# Nanobody substitutions against a Streptomyces glutaredoxin-like protein

The target was a glutaredoxin-like protein from Streptomyces.

Target sequence: MQGTLTMYSTTWCGYCRRLKSQLDREGISYVEINIEEDPQSAAFVEKANNGNQTVPTVLVVPPNGGENIVMTNPSLAQVKQALAI

Starting nanobody, numbered sequentially along the chain: QVQLQESGGGLVQTGGSLRLSCKASGRTSSLLYMAWSRQAPGKQREFVASIFLVLGVPYYSGSVKGRFTVSRDNAKETVYLQMNDLKPEDSAVYYCAAARRPILSDDLDDYEYWGRGTQVTVSS

Every structure and outcome here came from computational prediction, and none was measured at the bench.

## Asp107 to Asn

With Asp107 to Asn in the binder's CDR3, the design scored above the starting nanobody and became the incumbent. Neither side chain made a consistent contact with the target, so the contacts did not explain the gain. The substitution removed a negative charge while keeping nearly the same shape, which may have suited a loop lying near the target's acidic Glu37 and Asp38.

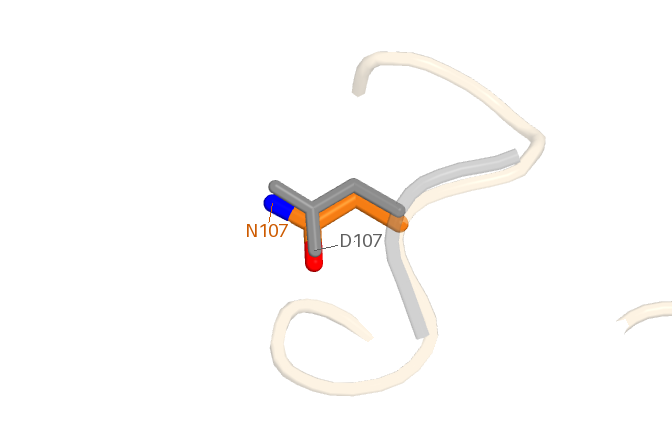
Binder Asp107 to Asn, with the old side chain gray and the new one orange; target residues are blue in close-ups, but none is near enough to appear here. The close-ups each come from a single predicted structure, whose polar contacts are dashed; the text counts only contacts that most of the models share.

## Ser105 to Thr

Ser105 to Thr, also in CDR3, was computed to be strongly unfavorable. The serine lay against the target's helical Gln40, to which it had been hydrogen-bonded in the starting design. With threonine, the nanobody could not be placed reliably on the target. Threonine keeps the hydroxyl but adds a methyl branch, so a hydroxyl alone was evidently not enough.

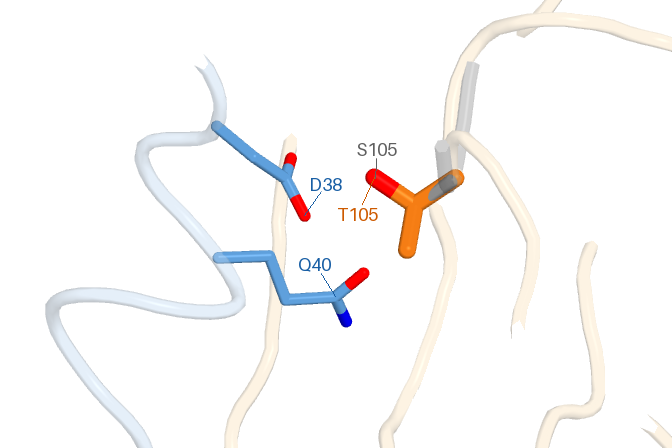
Binder Ser105 to Thr, overlaid on the earlier design's pose, with target Asp38 and Gln40.

## Leu32 to Ile

The design carrying Leu32 to Ile in CDR1 scored far below the incumbent. Leucine had only grazed the target's strand residues Leu59 and Val61 and its loop residue Asn68, yet its isomer left the binding arrangement uncertain. Such light contacts hardly accounted for the loss. Isoleucine branches closer to the backbone and may have disturbed the binder's own loops.

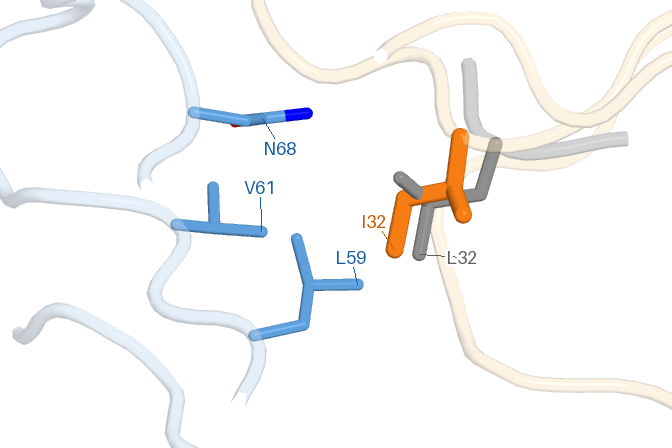
Binder Leu32 to Ile, with target Leu59, Val61 and Asn68.

## Val57 to Ser

After Val57 to Ser in CDR2, the nanobody was expected to be a much weaker binder. Valine had made a backbone hydrogen bond to target Gln40 and rested against Ala43 and Phe44 on the same helix. The serine design yielded no dependable complex. Serine has the same backbone groups, so the likely loss was the nonpolar side chain covering that helix face.

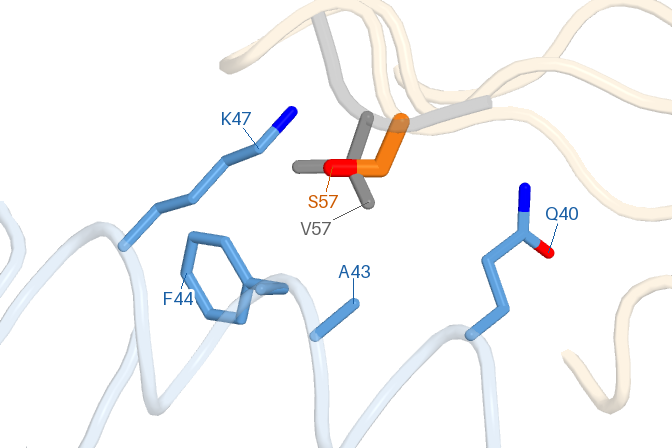
Binder Val57 to Ser, with target Gln40, Ala43, Phe44 and Lys47.

## Val54 to Tyr

Val54 to Tyr, another CDR2 substitution, scored far below the incumbent. Valine had nestled against the target's helical Phe44 and strand Leu59, whereas tyrosine gave no trustworthy docking arrangement. A compact aliphatic group suits a hydrophobic spot between a helix and a strand. The long ring with its polar tip was probably too much to accommodate.

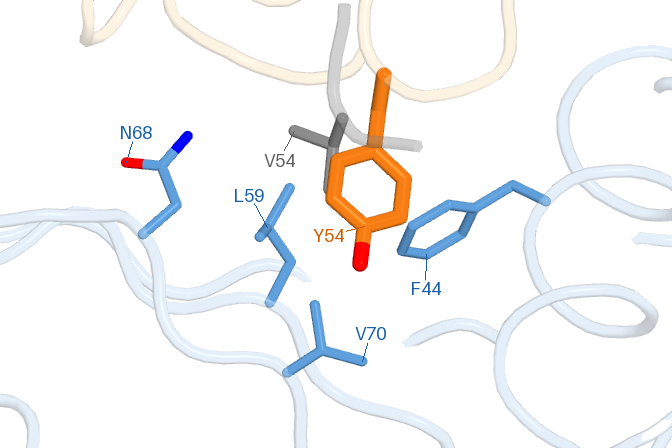
Binder Val54 to Tyr, with target Phe44, Leu59, Asn68 and Val70.

## Tyr59 to Ser

Tyr59 to Ser in the binder's CDR2 was computed to be highly unfavorable. Tyrosine had lain against target Pro39 and Gln40, and without it the nanobody's position became uncertain. Aromatic rings stack well on proline and offer a broad surface to a glutamine side chain. Serine retained a hydroxyl but presumably lacked the reach and area to do either job.

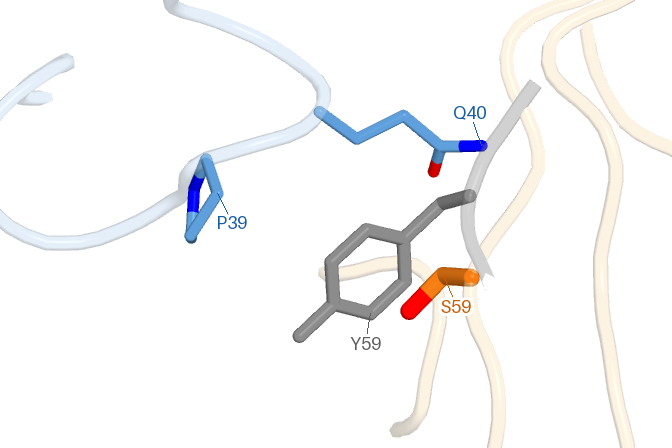
Binder Tyr59 to Ser, with target Pro39 and Gln40.

## Leu104 to Lys

With Leu104 to Lys in CDR3, the design was expected to be a stronger binder, and it became the incumbent, retaining Asn107. Leucine had leaned on the target's loop residue Asp38, while lysine lightly brushed neighboring Glu37. Elsewhere, binder Pro102 gained contact with the target's strand residue Val31, and binder Ser105 stopped packing against Gln40.

A positive side chain plausibly suited this acidic patch better than a hydrocarbon did. No salt bridge was seen, however, and the shift in CDR3 contacts may also have contributed.

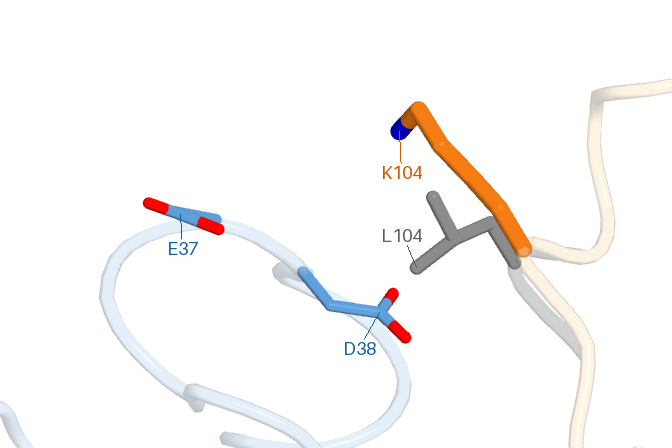
Binder Leu104 to Lys, with target Glu37 and Asp38.

## Phe52 to Ile

The design with Phe52 to Ile in CDR2 scored below the incumbent. Phenylalanine had sat against target Phe44, and isoleucine reached both Phe44 and Gln40. Binder Val54 also picked up target Asn68, and binder Val57 picked up Lys47. These added contacts brought no net benefit, which suggested that a flat aromatic ring fitted against Phe44 better than a branched aliphatic group.

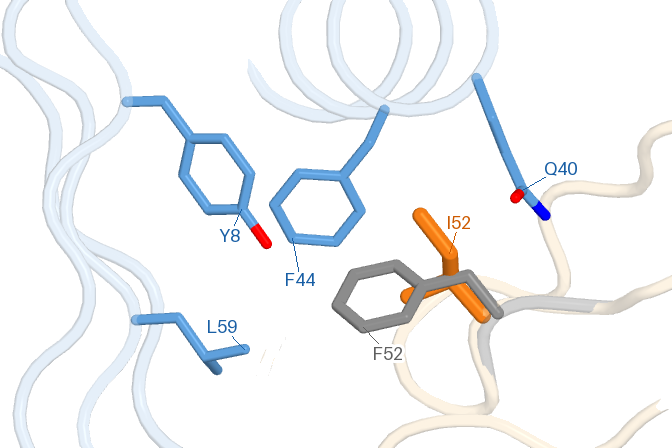
Binder Phe52 to Ile, with target Tyr8, Gln40, Phe44 and Leu59.

## Ser105 to Ala

Ser105 to Ala in CDR3 was expected to make a far weaker binder. In the incumbent, serine formed a hydrogen bond to target Gln40, and the alanine design had no reliable placement. Alanine removes the hydroxyl without adding bulk, so crowding was an unlikely cause. Together with the threonine result, this suggested that the position needed both a hydroxyl and a very small side chain.

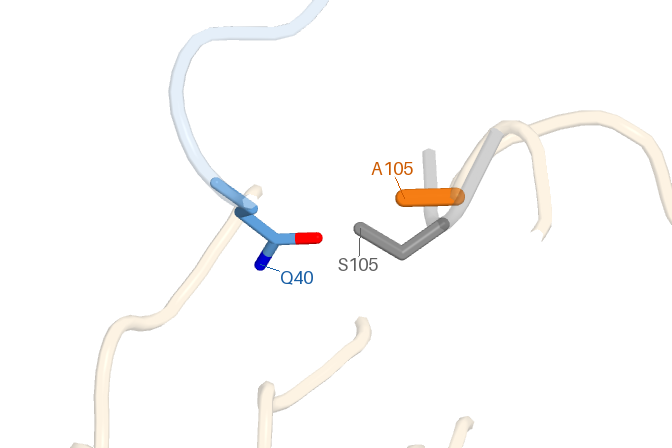
Binder Ser105 to Ala, with target Gln40.

## Ile103 to Arg

Ile103 to Arg in CDR3 was computed to be very unfavorable. Isoleucine had only a glancing contact with target Asp38, and the arginine design did not settle into a credible complex. That marginal contact explained little, though isoleucine may have helped hold the loop's shape. Positive charge near the acidic patch had been favorable at binder position 104, but the benefit did not extend to arginine next door.

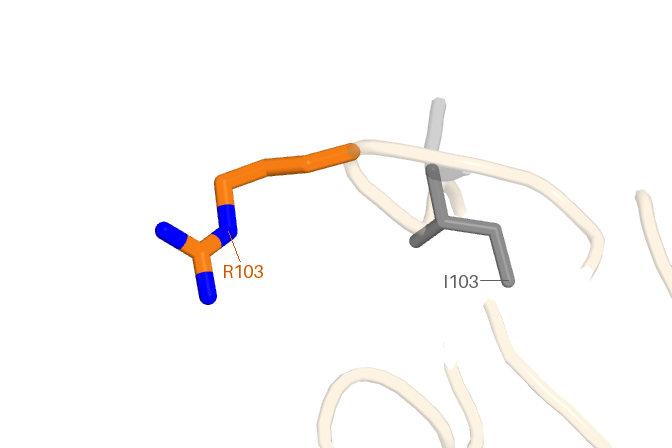
Binder Ile103 to Arg, overlaid on the earlier design's pose, with no target residue near enough to draw.

## Ser105 to Leu

The design bearing Ser105 to Leu scored far below the incumbent. Where serine had hydrogen-bonded to target Gln40, leucine left the complex poorly defined. Its side chain is larger and cannot form hydrogen bonds, so it probably combined the drawbacks inferred for threonine and alanine at this CDR3 position.

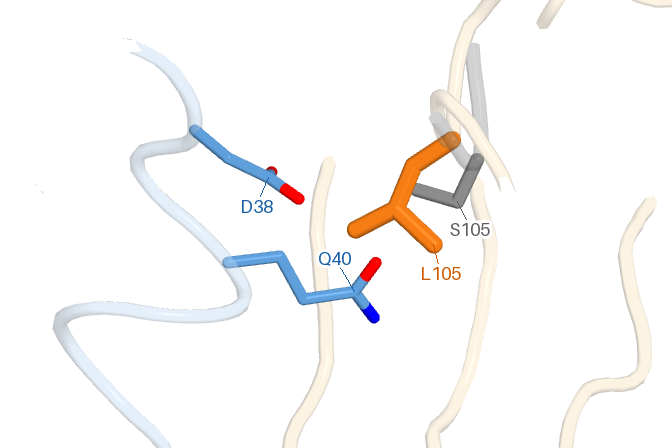
Binder Ser105 to Leu, overlaid on the earlier design's pose, with target Asp38 and Gln40.

## Val57 to Ile

Val57 to Ile in CDR2 scored about level with the incumbent and was not carried forward. Isoleucine preserved the backbone hydrogen bond to target Gln40 and the contacts with Ala43 and Phe44, and it added packing against Gln40 and Lys47. Set beside the serine result, this suggested that the helix face needed a nonpolar partner, but that valine already supplied enough surface.

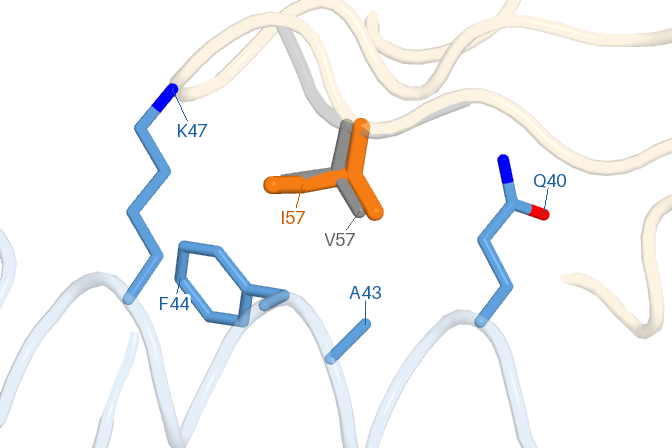
Binder Val57 to Ile, with target Gln40, Ala43, Phe44 and Lys47.

## Ile103 to Val

Ile103 to Val in CDR3 was computed to be roughly neutral, and the incumbent kept its isoleucine. Both residues just skimmed target Asp38. Nearby, binder Ser105 exchanged its hydrogen bond to Gln40 for backbone and side-chain hydrogen bonds to Asp38, apparently an even trade. Valine shares isoleucine's branched, nonpolar character, which may be why it was tolerated where arginine was not.

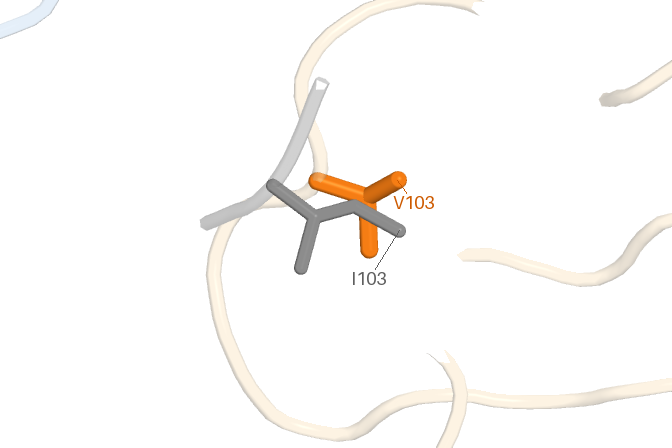
Binder Ile103 to Val, with no target residue near enough to draw.

## Ser105 to His

With Ser105 to His, the nanobody was expected to be a much weaker binder. Serine's hydrogen bond to target Gln40 gave way to a complex that could not be modelled with confidence. Histidine can donate and accept hydrogen bonds, but it does so from a bulky ring and at a different distance. Like the other replacements here, it pointed to a need for serine's particular size and geometry.

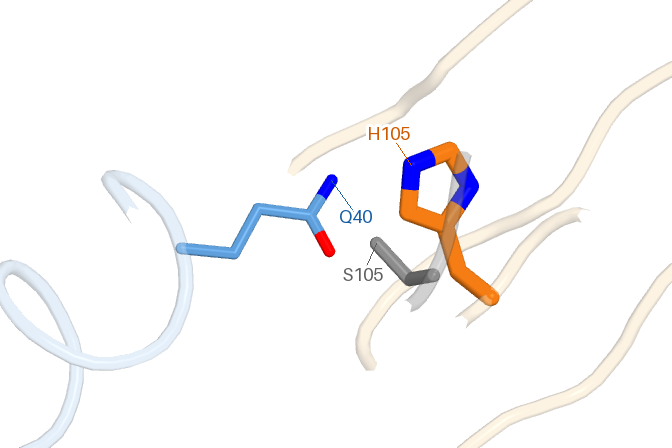
Binder Ser105 to His, with target Gln40.

## Gly56 to Asp

Gly56 to Asp in CDR2 was computed to be favorable, and this design became the incumbent, with Lys104 and Asn107 retained. Glycine and aspartate each made only fleeting contact with the target's helical Lys47, so the contacts did not account for the improvement. The new carboxylate may have felt a longer-range attraction to that lysine, or aspartate may have steadied a turn that glycine left flexible.

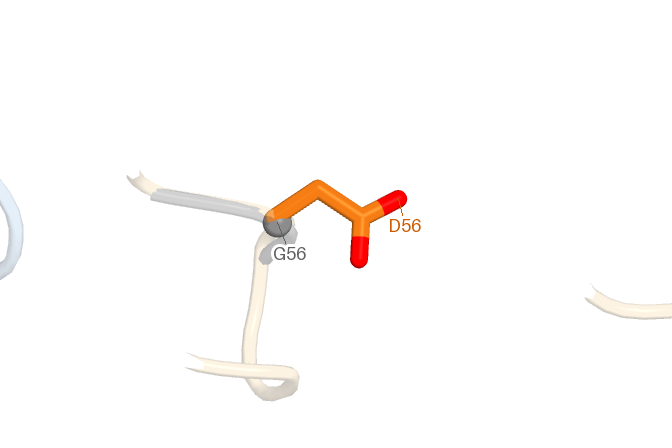
Binder Gly56 to Asp, with no target residue near enough to draw.

## Ser29 to Glu

The design with Ser29 to Glu in CDR1 scored about the same as the incumbent, which stayed in place. Serine had no persistent contact with the target, and glutamate merely grazed target Gly65. The position appeared to lie at the rim of the interface, where a longer, charged side chain could remain in solvent at little cost or benefit.

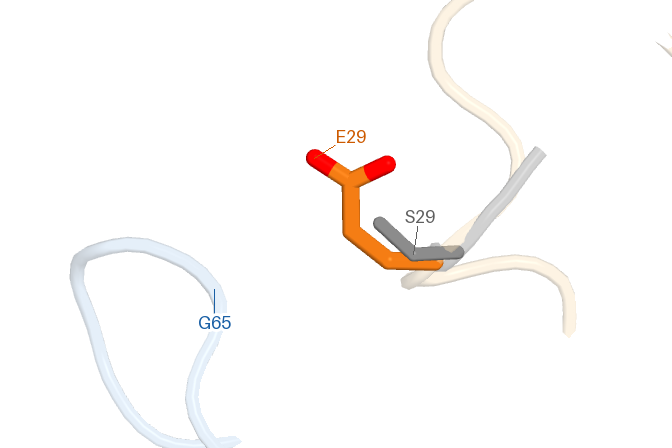
Binder Ser29 to Glu, with target Gly65.

## Phe52 to Ile alongside Asp56

Phe52 to Ile, now made in the incumbent carrying Asp56, was computed to be strongly unfavorable. Isoleucine again met target Gln40 and Phe44, where phenylalanine had met Phe44 alone. Binder Val54 again gained target Asn68, and this time binder Pro102 gained the target's strand residue Ile33.

The penalty was larger than before, for reasons the contacts did not reveal. Both comparisons supported the inference that the aromatic ring mattered more than a wider spread of contacts.

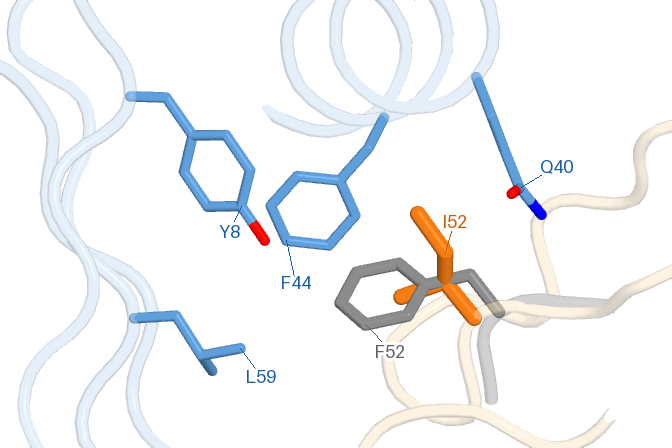
Binder Phe52 to Ile, with target Tyr8, Gln40, Phe44 and Leu59.

## The resulting design

The best design overall combined Gly56 to Asp, Leu104 to Lys and Asp107 to Asn. It scored far above the starting nanobody, and its interface was predicted with confidence. In this complex, binder Lys104 formed a hydrogen bond to the backbone of target Glu37.

Final sequence: QVQLQESGGGLVQTGGSLRLSCKASGRTSSLLYMAWSRQAPGKQREFVASIFLVLDVPYYSGSVKGRFTVSRDNAKETVYLQMNDLKPEDSAVYYCAAARRPIKSDNLDDYEYWGRGTQVTVSS

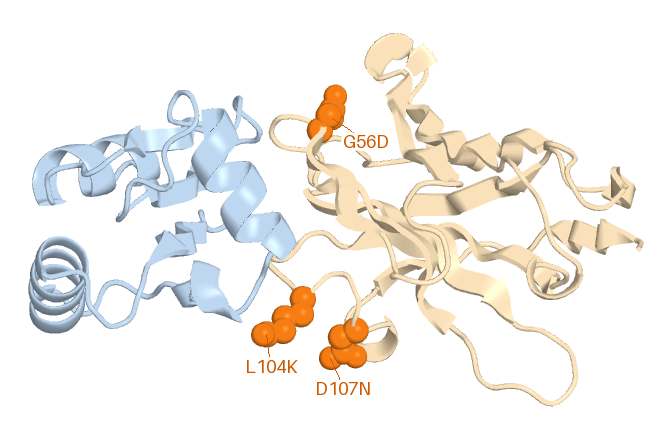
The whole final complex, with the target pale blue, the binder pale orange and the side chains that differ from the start shown as orange spheres.

## What this target wants from a binder

The predictions favored a largely hydrophobic CDR2 against the target's helix and adjoining strand. That meant an aromatic binder Phe52 against target Phe44, a compact Val54 against Phe44 and Leu59, and valine or isoleucine at binder position 57 against Ala43 and Phe44. The ring of binder Tyr59 covered target Pro39 and Gln40. Binder Leu55, never varied, contacted target Phe44, Lys47 and Ala48 and made a backbone hydrogen bond to Lys47. Outside CDR2, binder Leu32 met target Leu59, and binder Pro102 met target Thr6 and Val31.

Target Gln40 was the polar anchor, hydrogen-bonded to binder Ser50, Ser105 and the backbone of Val57. At binder position 105, the predictions preferred serine to every alternative tried. The computed gains all came from changing charge at the edges: lysine at binder position 104 near target Glu37 and Asp38, neutral asparagine at 107, and aspartate at 56 near target Lys47.

The predictions argued against isoleucine at binder positions 32 and 52, a bulky ring at 54, serine at 57 or 59, and arginine in place of a branched nonpolar residue at 103. Overall, they favored preserving the close fit around target Phe44 and Gln40 while tuning the charge around it.